An arginine near the start of a short run of helix marked the site on this target, an archaeal ATPase of the AAA superfamily. Around it lay a second arginine, a lysine, and a patch formed by methionine, isoleucine, tryptophan and tyrosine. The starting binder was a helical miniprotein of 64 residues. All structures and binding outcomes described here were computed, not measured.

Target sequence, possibly a single domain of the protein: MLFDLRPKEKREELYGREKELEELHRLTKSEWVVVLGRRMTGKTSLLKVFLNEVGGLYVNLAGVRSMRGFVEELMKHARKLNIEITMGPLTISWTRLAEDVFSKLEGRIIGLDEVQELPRNYMLKLLKKVWDTYDVKLVFTGSLVGVITGLLEPTPQSPLYGRQPAKIELKPFPSDVGVEFLEAGFREFDMRPPRLEVEEAVESLGGYPGWLAYYGNMRCVRGLGHREALEQVYSEGKQVLTQELKKFLAGRKNPERYVRLLKLLPAKWSELETALGINAKVLSDMLDSLERAMIIEKKGSTYTIPDPIMRRLVLEL

Starting binder: MEKLSEEESIALEELIFAYDEYKENGGDPKLLRAFFRALERIRRTASKESFEKILAYIILYIKQ

Predicted complex (target, then binder):
């Protein structure tokens, strides 16, 4: 059902992503692929549907920040395929353990979901060895940070320079597609809310499939009215996105300056320079970091926050 | 490893990566100094208990 909040696993449940799914089938015949996109664009559903169709291995790496964690998740999912993996009592070389697992997964397609928090340099060194040595096809998901940056935008000194994967980018639905999505989901519940409510929901939630599915669930499953459903999506989404923002800010110099920058959007570069009174290099680095994390985007000469829930919550900080 | 917290594992992996870089590049003294700078940073920022565990593991790793 379209308003089921769990990731989709079947093609008939995957709304409006037929071209991206077809592209995954085509590209993975010869290339590694990165599915790039912001939270709530449906990356996990696309990946799971694809892996289900090709008999591939799904590995969930959300929140995994260590090589130990990576190897443990990889081994756990490999064991589901009855692949025996033996660890020595003094084995602390995560690279060697990962290579052992990949050597037993040759010929397979492996989806690595949400890789952005893994140790960048250690992972890239491992991935170079995997690329050079083992016959596996990897599909990654995430935003343009950490490991994903190293895969898509390597420097000449980087391990995978000249070995860049193909890229598929997921964007929010256009307004008309978002309306069609909500109407199709409401029909599954024999509901037909006023068109104006549906149009307002799409506008308020920025066409993000994940936020729209939440709204539909609140209306159809929890029985909330239009306004109450929108506020419930904001309330729950705010908590998720506040943690995302806190993670982005962690360890950064002057995190309050980022919050002030976000409160000034939409704005042009010169307007931000004037309002913040900071060095041009610092401002450009801040904007680049926010853009790579997909917290902001540049449309023409204007920087914006594309996710309306993020846009609203920033004003309340 | 099963006795290390997530943060302790991340710190150990930084040391393992730095040591491997040193060994794989002909024992470059610059890379050895980078390893020791990382070790000292971890000593200053980790708890005494965490640092002692990390140190024991990196010593075992080096000796293998």
């Amino acid at each position: 059902m379209l308003f089921d909040l769990r990731p989709k696993e079947k093609r008939e449940e995957l709304y409006g992503r037929e071209k991206e799914l077809e592209e995954l089938h085509r590209l993975t015949k010869s290339e590694w692929v990165v599915v790039l996109g912001r939270r709530m664009t449906g990356k996990t559903s696309l990946l799971k549907v694809f892996l289900n169709e090709v008999g591939g291995l799904y590995v969930n790496l959300a929140g995994v920040r260590s090589m130990r964690g990576f190897v443990e998740e990889l081994m756990k999912h490999a064991r589901k395929l009855n692949i025996e993996i033996t660890m020595g009592p003094l084995t602390i070389s995560w690279t060697r353990l990962a290579e052992d697992v990949f050597s037993k997964l040759e010929g397979r397609i492996i989806g690595l979901d949400e890789v952005q928090e893994l140790p960048r340099n250690y992972m890239l060194k491992l991935l170079k060895k995997v690329w050079d040595t083992y016959d596996v096809k990897l599909v990654f998901t995430g935003s343009l940070v950490g490991v994903i940056t190293g895969l898509l935008e390597p420097t000449p000194q980087s391990p995978l320079y000249g070995r860049q994967p193909a890229k598929i980018e997921l964007k929010p639905f256009p307004s008309d597609v978002g309306v069609e999505f909500l109407e199709a989901g409401f029909r599954e519940f024999d509901m037909r809310p006023p068109r104006l409510e549906v149009e307002e929901a799409v506008e308020s939630l920025g066409g993000y499939p994940g936020w729209l599915a939440y709204y539909g669930n609140m209306r159809c499953v929890r029985g909330l009215g239009h306004r109450e459903a929108l506020e419930q999506v904001y309330s729950e989404g705010k908590q998720v996105l506040t943690q995302e923002l806190k993670k982005f800010l962690a360890g950064r110099k002057n995190p309050e300056r980022y919050v002030r920058l976000l409160k000034l959007l939409p704005a042009k570069w010169s307007e931000l320079e004037t309002a913040l009174g900071i060095n041009a290099k610092v401002l450009s680095d801040m904007l680049d970091s926010l853009e790579r994390a997909m917290i902001i985007e540049k449309k023409g000469s204007t920087y914006t926050i594309p996710d309306p829930i993020m846009r609203r919550l920033v004003l309340e900080l | 490893m099963e006795k290390l917290s997530e943060e302790e594992s991340i710190a150990l992996e930084e040391l393992i990566f730095a040591y491997d870089e040193y060994k794989e590049n002909g024992g470059d003294p610059k890379l050895l100094r980078a390893f020791f700078r990382a070790l000292e940073r971890i000593r200053r920022t980790a708890s005494k208990e965490s640092f002692e565990k990390i140190l024991a593991y990196i010593i075992l790793y080096i000796k293998q």

In the starting model, binder helix 1 supplied most of the interface. The first arginine, target R68, met binder E6 and S9 and the backbone of L4, while binder E13 hydrogen-bonded to the backbone of target M67 and R68. Binder E7 paired with target R65, and binder E21 and E24 with target K125. From helix 3, binder Y57 and Y61 rested on target I92. Each mutant was made from, and compared with, the best binder so far, called the reference.

## Mutant 1: L4F, E13Q, E21W

Together, L4F, E13Q and E21W were predicted to be severely damaging. In the reference, the backbone of loop residue L4 hydrogen-bonded to target R68. On helix 1, E13 lay against target S66, M67, W94 and Y122, and E21 formed a salt bridge with target K125. The mutant could not be placed reliably on the target, so there were no new contacts to read, and no single change could be blamed. The starting binder remained the reference.

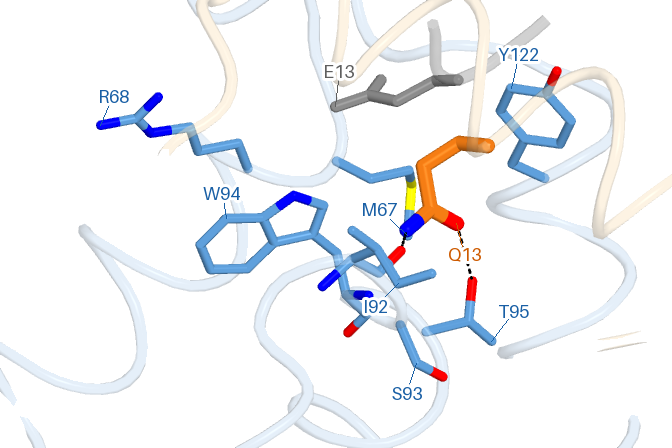
Binder change E13Q among target M67, R68, W94 and Y122, with the old side chain in gray, the new one in orange and target residues in blue. These views use one predicted model apiece and draw its polar contacts as dashes; the description keeps to bonds found in a majority of the models.

## Mutant 2: S5T

S5T was predicted to be tolerated, leaving affinity about the same. This position in the loop before helix 1 only grazed target R68, whether it held serine or threonine. The extra methyl group apparently found little to do, and the change was not kept.

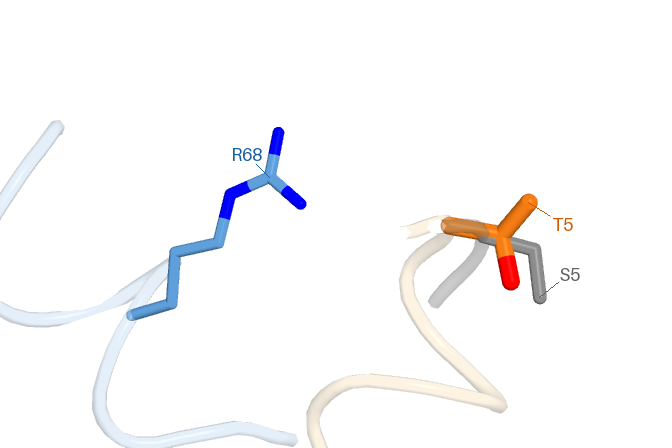
Binder change S5T beside target R68.

## Mutant 3: S9V

With S9V, predicted affinity increased greatly. The serine on helix 1 had hydrogen-bonded to target R68, whereas the valine packed against that residue. Binder E6 also lost its hydrogen bond to the backbone of target R65. Arginine offers a nonpolar stem as well as a charged tip, and covering part of it may have been worth more than hydrogen bonds for which water competes. This mutant became the reference.

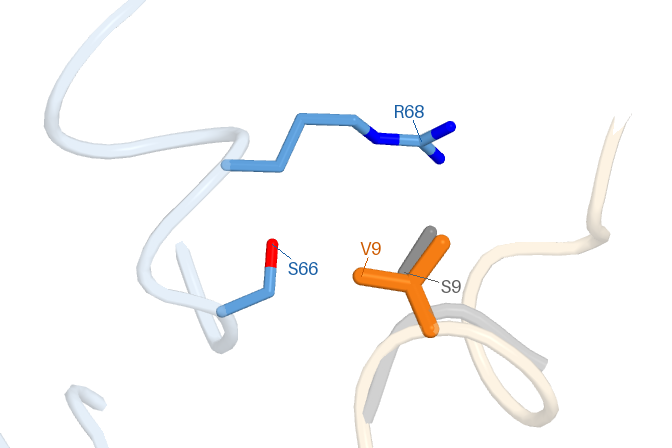
Binder change S9V with target S66 and R68.

## Mutant 4: E7Q, E13Q, E21I

The mutant carrying E7Q, E13Q and E21I was predicted to bind far more weakly. All three changes removed negative charge from helix 1, where E7 had paired with target R65, E13 with the backbone of target M67 and R68, and E21 with target K125. No dependable binding arrangement emerged. A poorer charge match to this basic surface was a plausible cause, though the share of each change was unknown. None was carried forward.

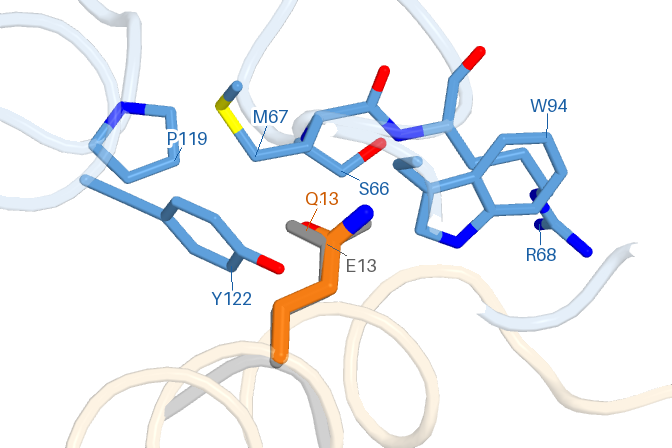
Binder change E13Q, overlaid on the reference pose, with target S66, M67, R68, W94 and Y122.

## Mutant 5: E21W

On its own, E21W was expected to reduce affinity sharply. The salt bridge from this helix 1 position to target K125 gave way to packing of the indole ring against the lysine. That contact seemed a poor substitute, perhaps because of the lost charge, the added bulk, or both. The reference kept E21.

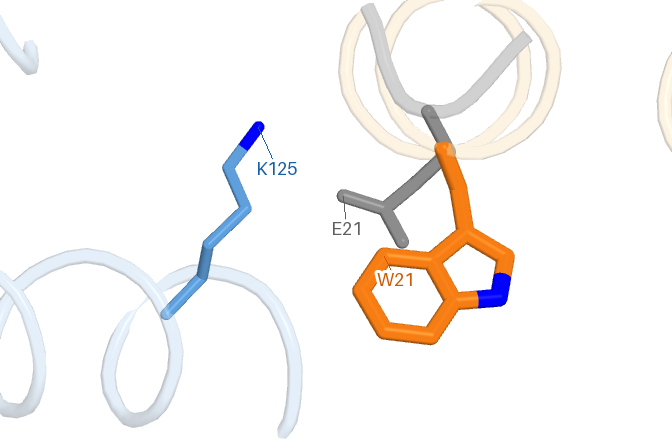
Binder change E21W next to target K125.

## Mutant 6: E6V, E7R, Q64S

Predicted affinity decreased steeply with E6V, E7R and Q64S. Early in helix 1, E6 had hydrogen-bonded to target S66 and formed a salt bridge with target R68, while E7 had paired with target R65. The terminal Q64 had only brushed target L90. The mutant's position on the target was too uncertain to assign contacts. Removing one acid and reversing another beside two arginines could have turned attraction into repulsion, but the changes were not separated. All three were dropped.

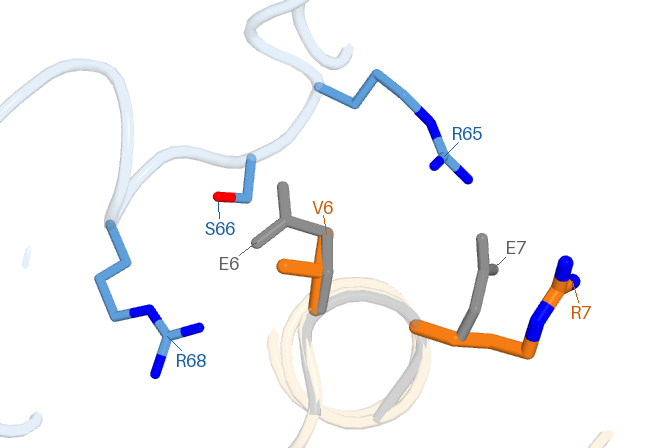
Binder changes E6V and E7R, overlaid on the reference pose, with target R65, S66 and R68.

## Mutant 7: I16E

I16E was predicted to be advantageous. The isoleucine, midway along helix 1, had made only glancing contact with target I92 and Y122. The glutamate formed a salt bridge with target R68 and lay against Y122.

Neighbouring contacts shifted too. Binder E6 left target S66 and R68 to pair with R65, binder E13 gained a salt bridge with R68 while losing its packing on target W94, and binder D20 gained a hydrogen bond to target Y122. The benefit may have come from gathering carboxylates around R68. I16E joined S9V in the reference.

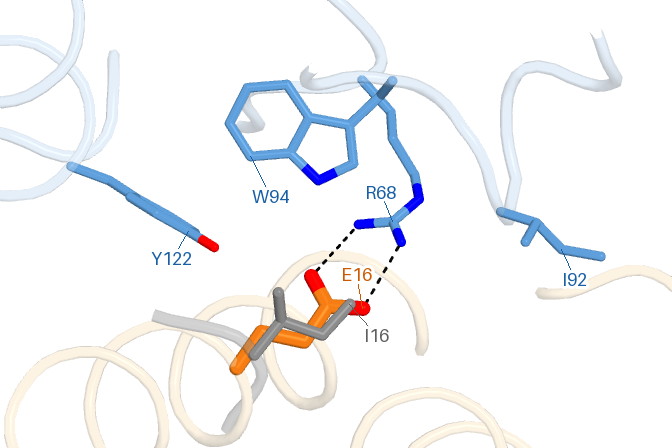
Binder change I16E with target R68, I92, W94 and Y122.

## Mutant 8: K3E

K3E left predicted affinity essentially unchanged. Neither lysine nor glutamate at this loop position made lasting contact with the target, which suggested that extra negative charge was of little use without a partner in reach. The reference stayed as it was.

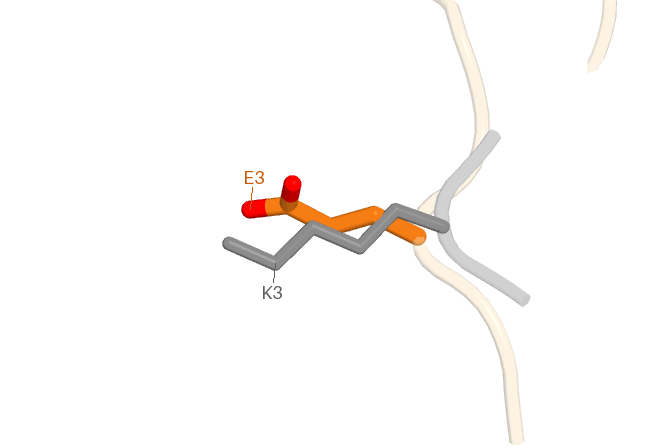
Binder change K3E, with no target residue near enough to be drawn.

## Mutant 9: E13Q, D20R, Y61V

The combination of E13Q, D20R and Y61V was expected to hurt binding badly. In the reference, E13 engaged both the backbone and the charged side chain of target R68. Binder D20 hydrogen-bonded to target Y122, which Y61 on helix 3 touched only lightly. The mutant gave no trustworthy model of the complex and was set aside. Every mutant containing E13Q had behaved this way, which cast suspicion on that change, although it had always come with others.

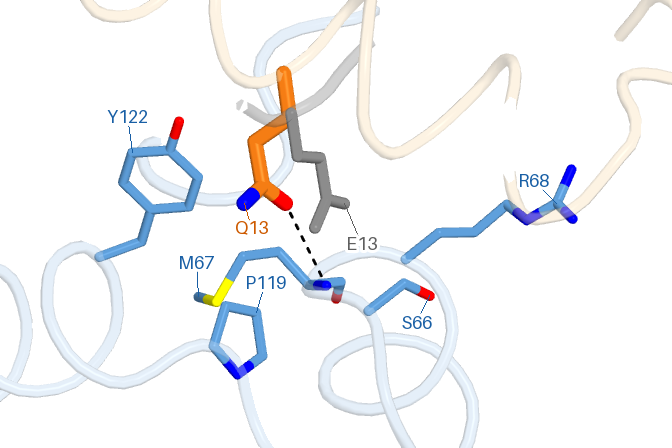
Binder change E13Q with target S66, M67, R68, P119 and Y122.

## Mutant 10: E13R

The single change E13R was predicted to be highly damaging. The glutamate had nestled against target S66, M67 and Y122, hydrogen-bonding to the backbone of M67 and R68 and pairing with the R68 side chain. With arginine in its place, no reliable pose was found. Exposed backbone amides at the start of a helix suit a carboxylate. Arginine could not accept those hydrogen bonds, and its length and positive charge probably fitted poorly beside R68. E13 was retained.

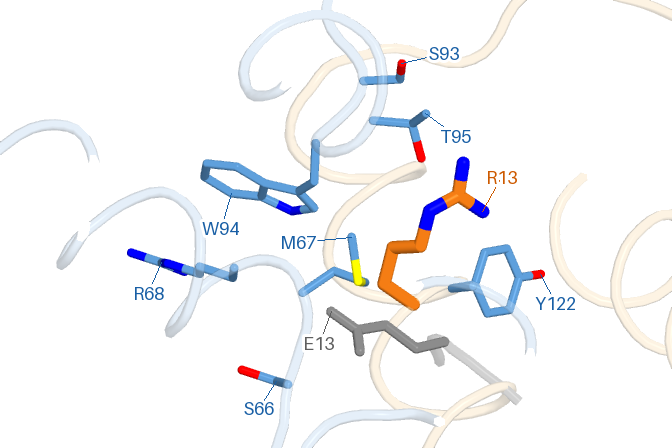
Binder change E13R with target S66, M67, R68, W94 and Y122.

## Mutant 11: E7D, L12M, F17V

E7D, L12M and F17V, all on helix 1, brought a large decrease in predicted affinity. E7 had paired with target R65, L12 had skimmed target R68, and F17 had lain across target N121, Y122 and K125. The mutant's binding mode was unresolved. The shorter side chains at positions 7 and 17 might have fallen short of their partners, but the loss could not be assigned to any one change. The reference was unaltered.

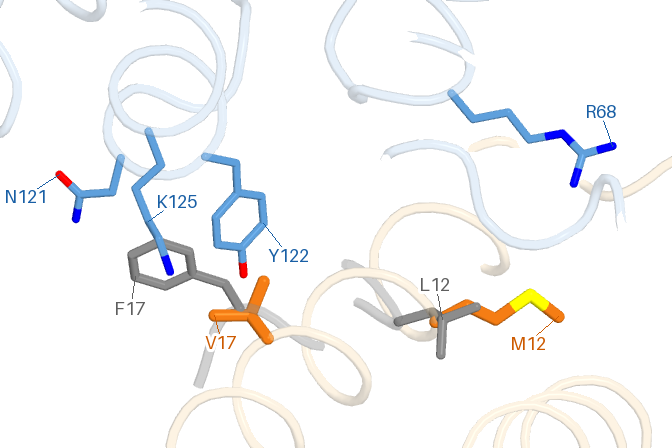
Binder changes F17V and L12M with target R68, N121, Y122 and K125.

## Mutant 12: M1L, S5N, A46M

With M1L, S5N and A46M, the binder was predicted to bind more tightly. All three positions lay in loops and had lacked stable contact with the target. Afterwards, L1 just reached target I92, while N5 and M46 still had no steady partner. The contacts did not explain the gain. The three changes entered the reference as a set.

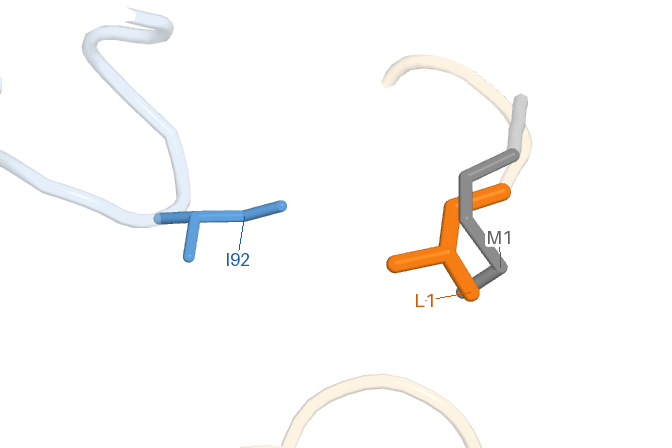
Binder change M1L near target I92.

## Mutant 13: E16Q

E16Q was expected to reduce affinity. The glutamate had paired with target R68 and packed against Y122, whereas the glutamine made only faint contact with target W94 and Y122. Binder E13 also lost its salt bridge with R68, and binder Y57 its packing on target T91. Because glutamine has nearly the shape of glutamate, the result pointed to charge as the useful feature, in line with the earlier gain over isoleucine. E16 stayed in the reference.

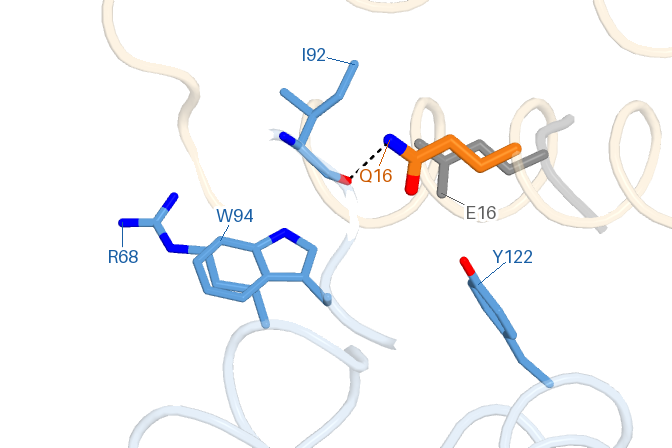
Binder change E16Q with target R68, I92, W94 and Y122.

## Mutant 14: F17L

F17L was predicted to be tolerated, with no clear shift in affinity. Leucine kept the packing against target N121 and Y122 but not K125, so an aromatic ring appeared unnecessary here. Binder E21 also lost its salt bridge with K125 at no evident net cost, hinting that the damage from E21W involved more than that bridge alone. The change was not adopted.

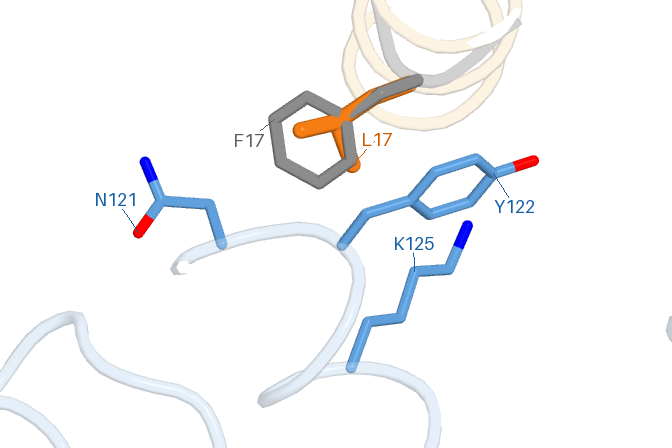
Binder change F17L with target N121, Y122 and K125.

## The final binder and what the target favored

The best design was mutant 12, which carried M1L, S5N, S9V, I16E and A46M. It was predicted to bind far more tightly than the starting binder, and its interface was modelled with confidence.

Final binder: LEKLNEEEVIALEELEFAYDEYKENGGDPKLLRAFFRALERIRRTMSKESFEKILAYIILYIKQ

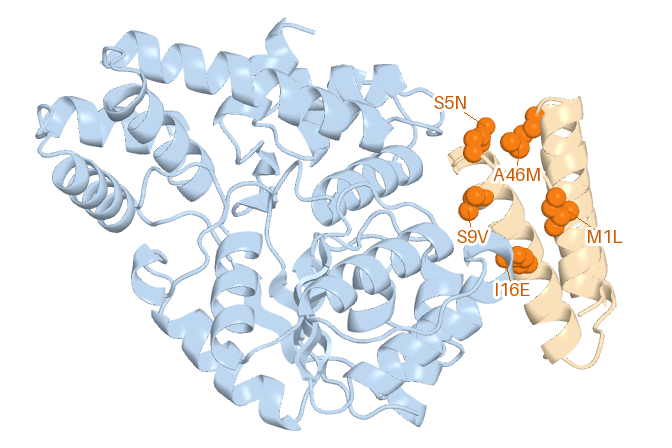
The whole final complex, with the target in pale blue, the binder in pale orange and the side chains that differ from the start as orange spheres.

The predictions favored an acidic helix 1 with its charges placed against the target's basic residues. Around target R68, they favored valine over serine at binder position 9, glutamate at 13 to meet both backbone and side chain, and glutamate over a neutral residue at 16. On one flank, binder E7 and I10 met target R65. On the other, binder D20, E21 and E24 paired with target K125 in the final model, and either phenylalanine or leucine at 17 covered target N121 and Y122. Binder Y57 and L60 added packing on target T91 and I92, though neither was varied.

The predictions argued against arginine at 13, glutamine at 16 and tryptophan at 21, and against combinations that stripped acids from helix 1 or shortened several of its contacting side chains. Added negative charge was favored where it reached a partner, and brought no predicted benefit at a loop position away from the target.